# Designing a nanobody against a PaaI family thioesterase

A protein surface that mixes greasy and polar groups poses a chemical problem: a binder has to cover the first without cutting the second off from water or from a hydrogen-bonding partner. The surface here belongs to a PaaI family thioesterase from Alphaproteobacteria, and the binder is a nanobody (VHH).

Target sequence: MTNEEFVDLLNRHPQPCATTLGQTLITVDQEAGRALSTFVAKPEFCHSKIIVQGGFLTGMVDTVMTQALFAIMGLDFVVPTLELKVSFLAPANPGILRGEGEVLRHGKHIAFLEGTLFNEGGAKLVRASATVRIFPKPPRN

Starting nanobody: DVQLQASGGGSVQAGGSLRLSCVASQNVSIFRWMGWYRQVPGSQRERVALIYGSNTIYAGSVEGRFTISRDNAKNSIYLQMNNLKPEDSAVYYCRAMTRSDYWGQGTQVTVSS

Predicted structure:
Amino acid sequence: MTNEEFVDLLNRHPQPCATTLGQTLITVDQEAGRALSTFVAKPEFCHSKIIVQGGFLTGMVDTVMTQALFAIMGLDFVVPTLELKVSFLAPANPGILRGEGEVLRHGKHIAFLEGTLFNEGGAKLVRASATVRIFPKPPRN
Amino acid sequence: DVQLQASGGGSVQAGGSLRLSCVASQNVSIFRWMGWYRQVPGSQRERVALIYGSNTIYAGSVEGRFTISRDNAKNSIYLQMNNLKPEDSAVYYCRAMTRSDYWGQGTQVTVSS
């Protein structure tokens, strides 16, 4: 499957949380384990008039990091997050955000991920790292 | 390949209303989000409104005066502009996003005092 075919597959069949977060997957690198996405930060995500709550940004960066892992491993796995550290570098406003995810290292059972969110103008909003567990998906029917 | 055609611009006095339309060459349901941007000469395009599903986002300068909407049956989005001000004068562009980024040609809005 080409990188472009992988992107098109995920965008056609998004996880429910990706839909809520307004995610569009833009590119992947299946060899390096990288993903680039945009997100739509909705006004409902704000804890104040125009400032997006950190929890929604956390969900966005977690999503793009996980997609970087799926790019390198394929979709026959469940990858629950064990630990997630997020540094909030600047306030985010409603609008379009950009996210980048990368697999730092993965083995059979564990992966280490990192990610960054940017505003539409390119300023860094979030830096994150994650540790995730890797399980095979159960067989279908 | 997607083409976007914006229309509905024109000249109006301050306090007036206009309704912009943007027709897509394909079913608008394929887009993750669509929106309206505007540009005055010598400036960058600024985001005016976005629509994503049933959700909308507006620039602070137009909130309460402008409304974005979508009509899937007509493959269109709209921008209803009420209580127009001279600072709303610009070329208005529609934009749509899938994996690719699509822009319409633009439609001029001129608001006189």
């Amino acid at each position: 499957m080409t990188n472009e075919e992988f992107v098109d597959l995920l965008n056609r069949h998004p996880q429910p949380c990706a839909t809520t977060l307004g995610q569009t997957l833009i590119t992947v690198d299946q060899e390096a384990g990288r993903a680039l996405s945009t997100f739509v930060a909705k006004p409902e995500f704000c804890h104040s008039k125009i400032i997006v709550q950190g929890g929604f940004l956390t969900g966005m960066v977690d999503t793009v990091m996980t997609q970087a892992l799926f790019a390198i491993m394929g979709l026959d796995f469940v990858v629950p997050t064990l630990e997630l550290k997020v540094s909030f570098l600047a306030p985010a406003n409603p609008g379009i955000l950009r996210g980048e995810g990368e697999v730092l290292r993965h083995g059979k059972h564990i992966a280490f991920l990192e990610g960054t969110l940017f505003n539409e103008g390119g300023a860094k909003l979030v830096r994150a790292s994650a540790t995730v567990r890797i399980f095979p998906k159960p067989p279908r029917n | 390949d997607v083409q976007l055609q914006a229309s509905g611009g024109g000249s109006v006095q301050a306090g007036g209303s206009l309704r912009l339309s943007c027709v897509a060459s394909q079913n608008v349901s394929i887009f993750r989000w669509m929106g309206w941007y505007r540009q005055v000469p010598g400036s960058q395009r600024e985001r005016v409104a976005l629509i994503y599903g049933s959700n909308t986002i507006y620039a602070g300068s137009v909130e309460g005066r402008f409304t974005i909407s979508r009509d899937n049956a007509k493959n269109s989005i709209y921008l209803q502009m009420n209580n127009l001000k001279p600072e709303d004068s610009a070329v208005y562009y529609c934009r749509a996003m899938t994996r690719s980024d699509y822009w319409g040609q633009g439609t001029q809005v001129t608001v006189s005092s």

The structures and binding effects described here may be plausible, but all are computed and none is measured. Residues are numbered sequentially along each chain, not by an antibody scheme. Each candidate is built from, and compared with, the parent sequence, meaning the best design so far. The model cannot place the starting nanobody on the target with confidence.

## The binder's CDR1 and CDR2

The first candidate, Y52N, trades a CDR2 aromatic ring with no reliably known contacts for a small amide. It underperforms in silico. Its placement is just as uncertain, so there is no structural explanation to offer.

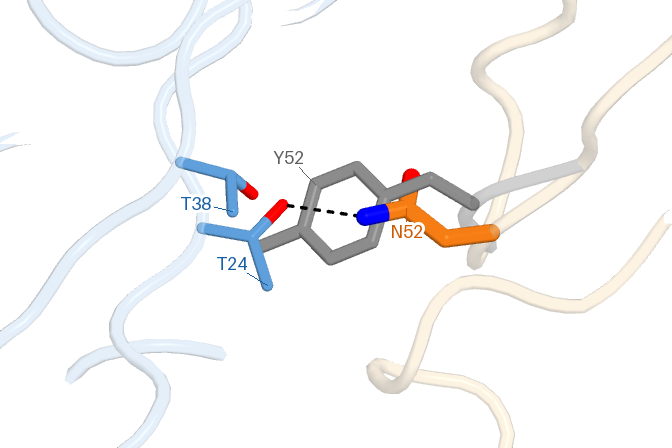
Y52N near target T24 and T38, with the old binder laid onto the new pose, the old side chain in gray, the new one in orange and target residues in blue. Each close-up shows one of several predicted models, with close polar atoms joined by dashes; the text follows the consensus of the predictions, so the two can differ.

R32T removes a long, positive side chain from CDR1, again with no known partner. By the model, this candidate is less likely to bind. It too lacks a dependable pose, and the starting sequence remains the parent.

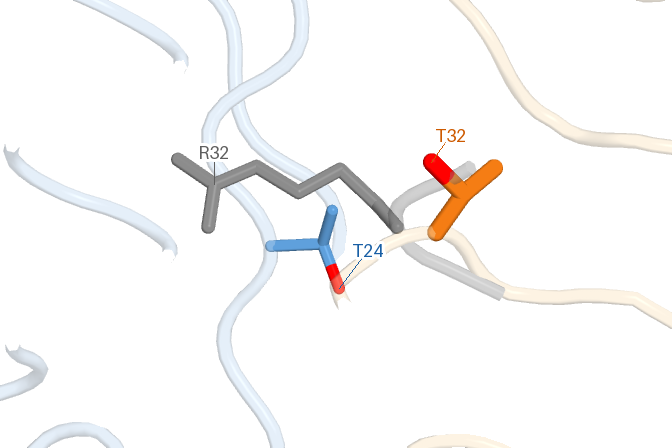
R32T near target T24, with the old binder laid onto the new pose.

## CDR3 and the target strand around I26

R99T makes the same exchange in CDR3, where the arginine's contacts are likewise unknown. The swap is predicted to improve binding and is carried forward. The nanobody now has a credible placement, with T99 grazing target V7, N11, L25 and I26. A short, uncharged side chain probably suits this largely hydrophobic spot better than a long, charged one.

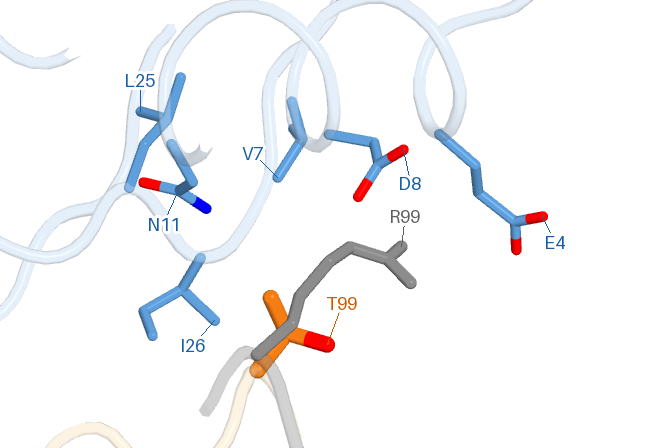
R99T among target E4, V7, D8, N11, L25 and I26.

The next candidate is R32D/I57Y. In the parent, R32 rests against target T24, and I57 in CDR2 against target P43 and P94. The pair is strongly disfavored by the calculation, and the pose becomes unreliable. The charge reversal, the bulkier ring or both could be responsible.

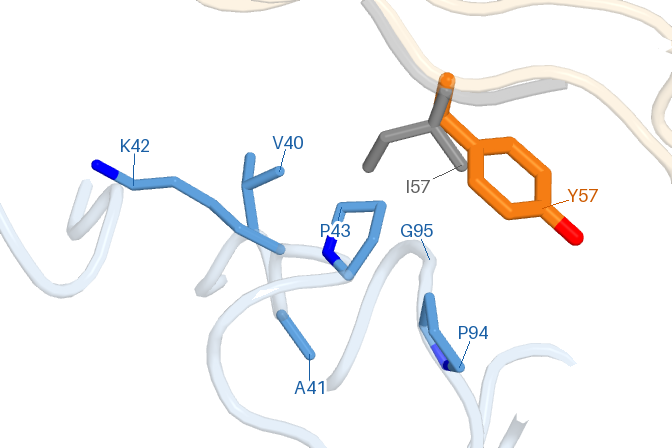
I57Y laid onto the earlier design's pose, beside target V40, A41, K42, P43, P94 and G95.

T99D puts a carboxylate where threonine lightly meets target V7, N11, L25 and I26. This candidate is far inferior by the score. No trustworthy pose remains, perhaps because a charge is costly to strip of water beside those hydrophobic residues, as may also be true of the original arginine.

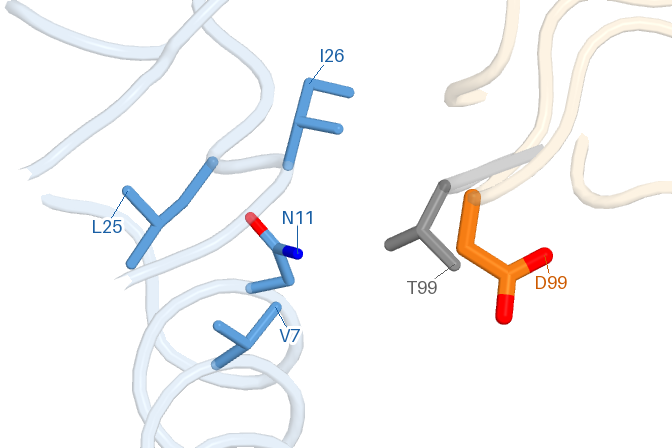
T99D laid onto the earlier design's pose, beside target V7, N11, L25 and I26.

M97F replaces a CDR3 methionine that only brushes target I26 and T38. It outperforms the parent in silico and takes its place. F97 lies against target T24 and I26, while binder R32 gives up its packing with T24. A flat, rigid ring likely covers this stretch of strand better than a flexible methionine.

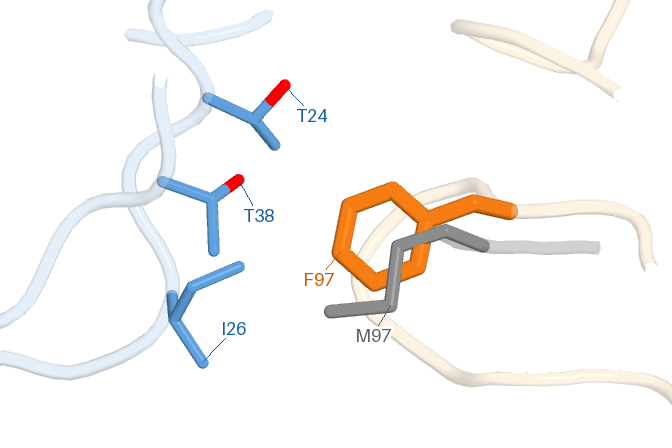
M97F with target T24, I26 and T38.

T99L offers a larger, purely hydrophobic side chain in place of the threonine, which now skims target N11, T24, L25 and I26. The calculation disfavors it by a wide margin. L99 presses against target V7 but keeps none of those light contacts. Hydrophobicity alone is evidently not enough, and the position seems to need something both compact and uncharged.

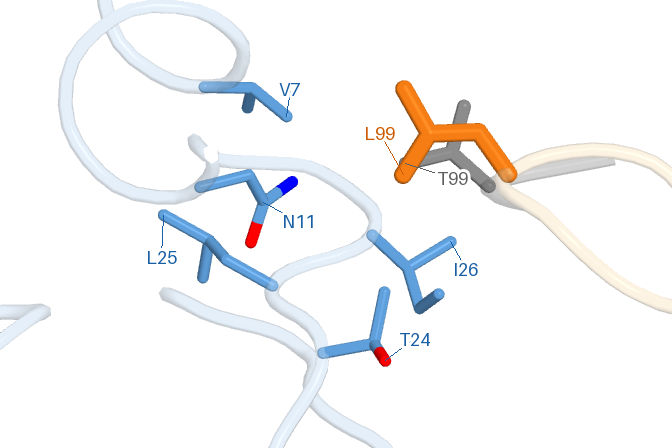
T99L with target V7, N11, T24, L25 and I26.

## Contacts near target K42 and T24

N55I/I57P alters two CDR2 residues: N55, which leans on target K42, and I57, which sits against target P43, P94 and G95. The model finds this candidate much less likely to bind. Its placement is uncertain. Proline may distort the binder's backbone, or isoleucine may sit poorly beside a lysine, and the two effects cannot be separated.

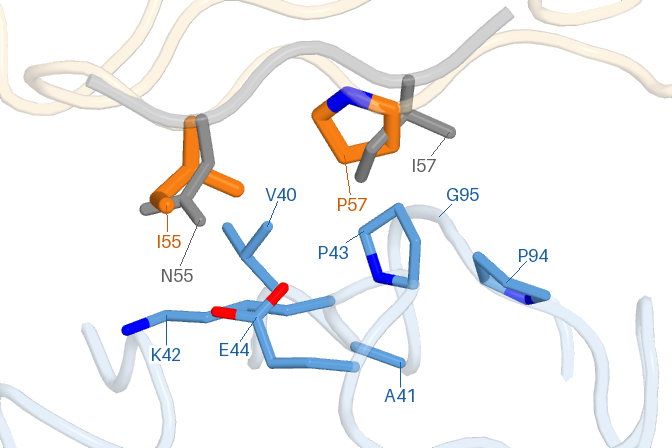
N55I/I57P near target V40, A41, K42, P43, E44, P94 and G95.

F97Y adds a hydroxyl to the ring that covers target T24 and I26. It is predicted to impair binding severely, and the model no longer settles on a pose. The hydroxyl may have no room, or may be buried without a partner.

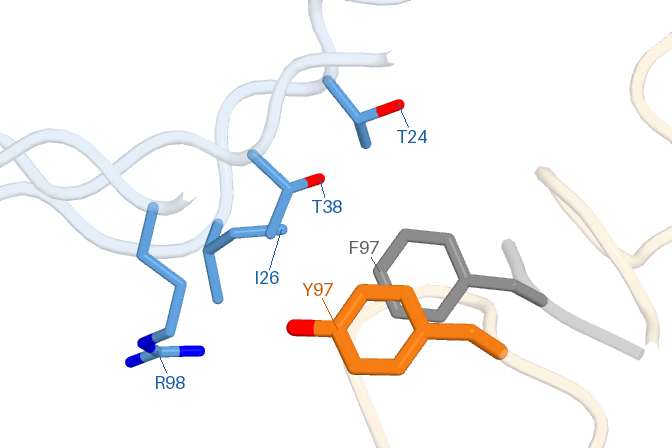
F97Y with target T24, I26, T38 and R98.

R32T comes up again, now in a parent whose R32 forms hydrogen bonds to target T24 and to the backbone of target N11 and Q23. It underperforms badly in silico, leaving no reliable pose. Threonine is probably too short to reach those partners, and it also lacks the positive charge.

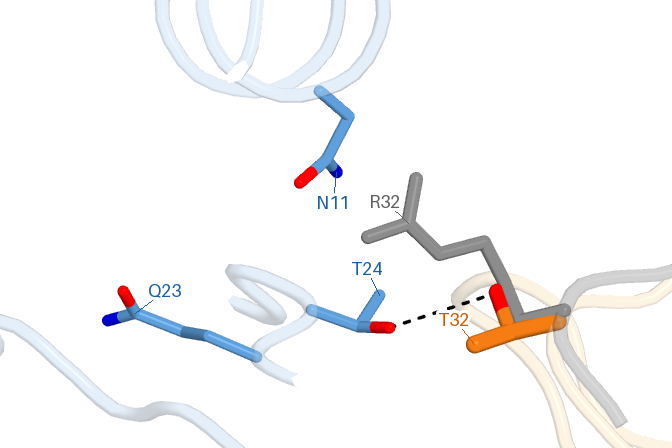
R32T with target N11, Q23 and T24.

R32K/N55G exchanges that hydrogen-bonding arginine for lysine and removes the side chain that leans on target K42. The combination is superior by the score and becomes the parent sequence. K32 only grazes target T24, and G55 makes no lasting contact. Binder Y52 also loses a hydrogen bond to the backbone of target T19 and its packing with target G22.

These lost contacts do not explain the gain, and neither swap can take the credit alone. They do show that arginine's hydrogen bonds are dispensable in this setting. Length or positive charge, which lysine keeps and threonine and aspartate lack, may be what matters at position 32.

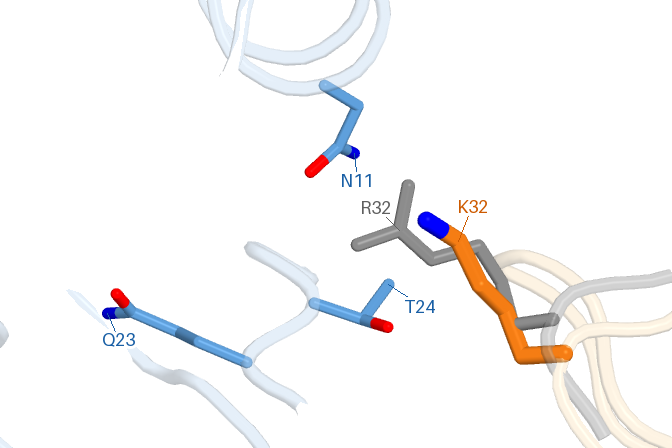
R32K with target N11, Q23 and T24.

## CDR2 around target I96 and P94, and the flanks of CDR3

S100R places a large cation at a CDR3 position where serine has no consistent target contact. The calculation rates it about level with the parent, which is retained. R100 also stays clear of the target, so it probably faces solvent.

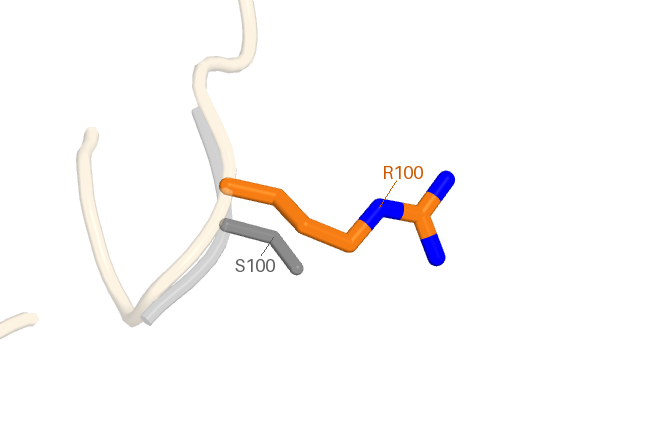
S100R, with no target residue close enough to be drawn.

L50M changes a CDR2 leucine that sits against target I96. By the model, the candidate is more likely to bind, and the swap is kept. M50 touches the same isoleucine, so no new partner accounts for the gain. Its unbranched, flexible chain may simply fit the space more closely.

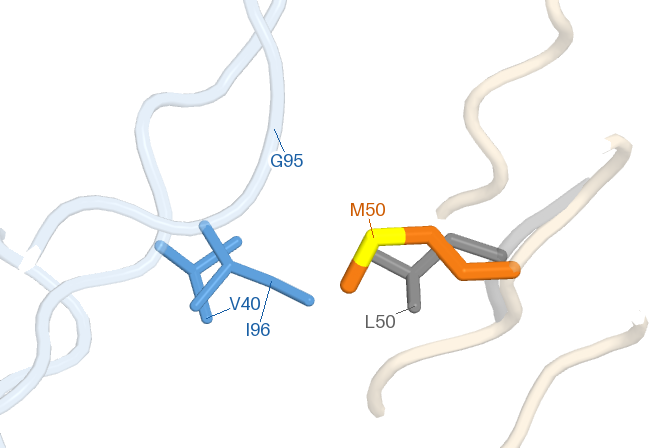
L50M with target V40, G95 and I96.

I57F substitutes an aromatic ring for the isoleucine that meets target P43 and P94. The predicted result is a large impairment of binding, with no dependable pose. The ring is probably too bulky or the wrong shape for the spot between the prolines. This single swap suggests that I57Y could have contributed to the earlier outcome of R32D/I57Y.

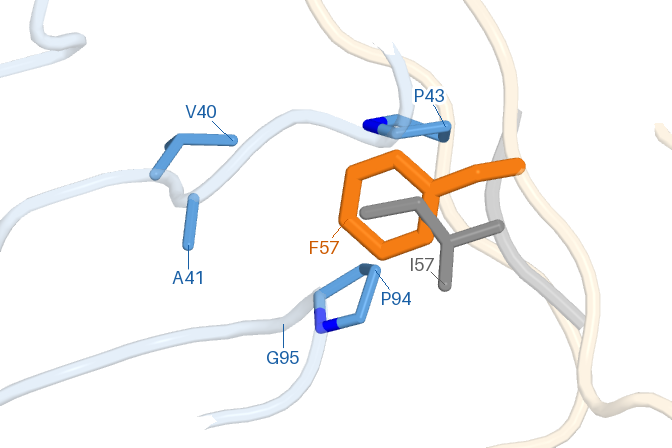
I57F with target V40, A41, P43, P94 and G95.

S54E/F97L adds a negative charge at a CDR2 serine with no persistent contact and replaces the ring over target T24 and I26. It is inferior by the score. E54 stays off the target, L97 lies against target T38 instead of T24 and I26, and binder M50 picks up a contact with target G95. Losing the ring is the likelier cause, though the pairing leaves that unproven.

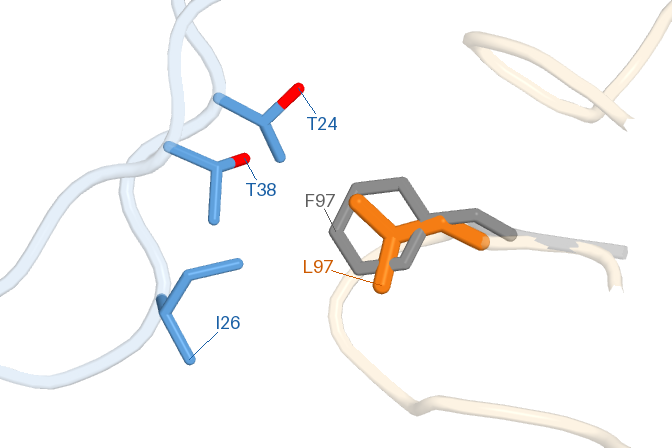
F97L with target T24, I26 and T38.

## The whole interface

The best design overall is R32K/L50M/N55G/M97F/R99T. It far outperforms the starting nanobody in silico, and its interface is predicted with confidence.

Final nanobody: DVQLQASGGGSVQAGGSLRLSCVASQNVSIFKWMGWYRQVPGSQRERVAMIYGSGTIYAGSVEGRFTISRDNAKNSIYLQMNNLKPEDSAVYYCRAFTTSDYWGQGTQVTVSS

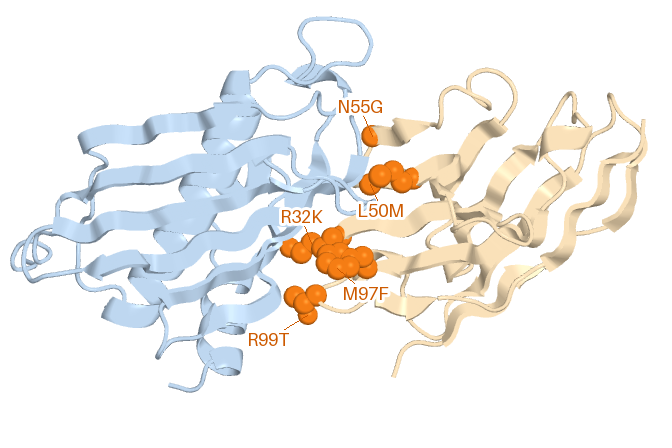
The whole final complex, with the target in pale blue, the binder in pale orange and the side chains that differ from the start as orange spheres.

The modelled interface is mostly hydrophobic packing, with a polar anchor. Binder F97 covers target T24 and I26, W33 and M50 meet target I96, Y52 lies against target V40 and K42, and I57 touches target P43 and P94. Target E120 forms salt bridges with binder R47 and R95, while binder Y37 contacts it and supplies a hydrogen bond. No candidate varies W33 or the residues around E120, so their importance is inferred from the structure alone.

On the binder, the predictions favor phenylalanine at 97, methionine over leucine at 50, isoleucine at 57 and a compact, uncharged residue such as threonine at 99. They also favor a long, positive side chain at 32, with lysine tested only alongside glycine at 55. Position 100 tolerates arginine without benefit. The calculations argue against a charge or a leucine at 99, a hydroxyl on the ring at 97, an aromatic at 57, and shortening R32 or Y52 to threonine or asparagine, respectively.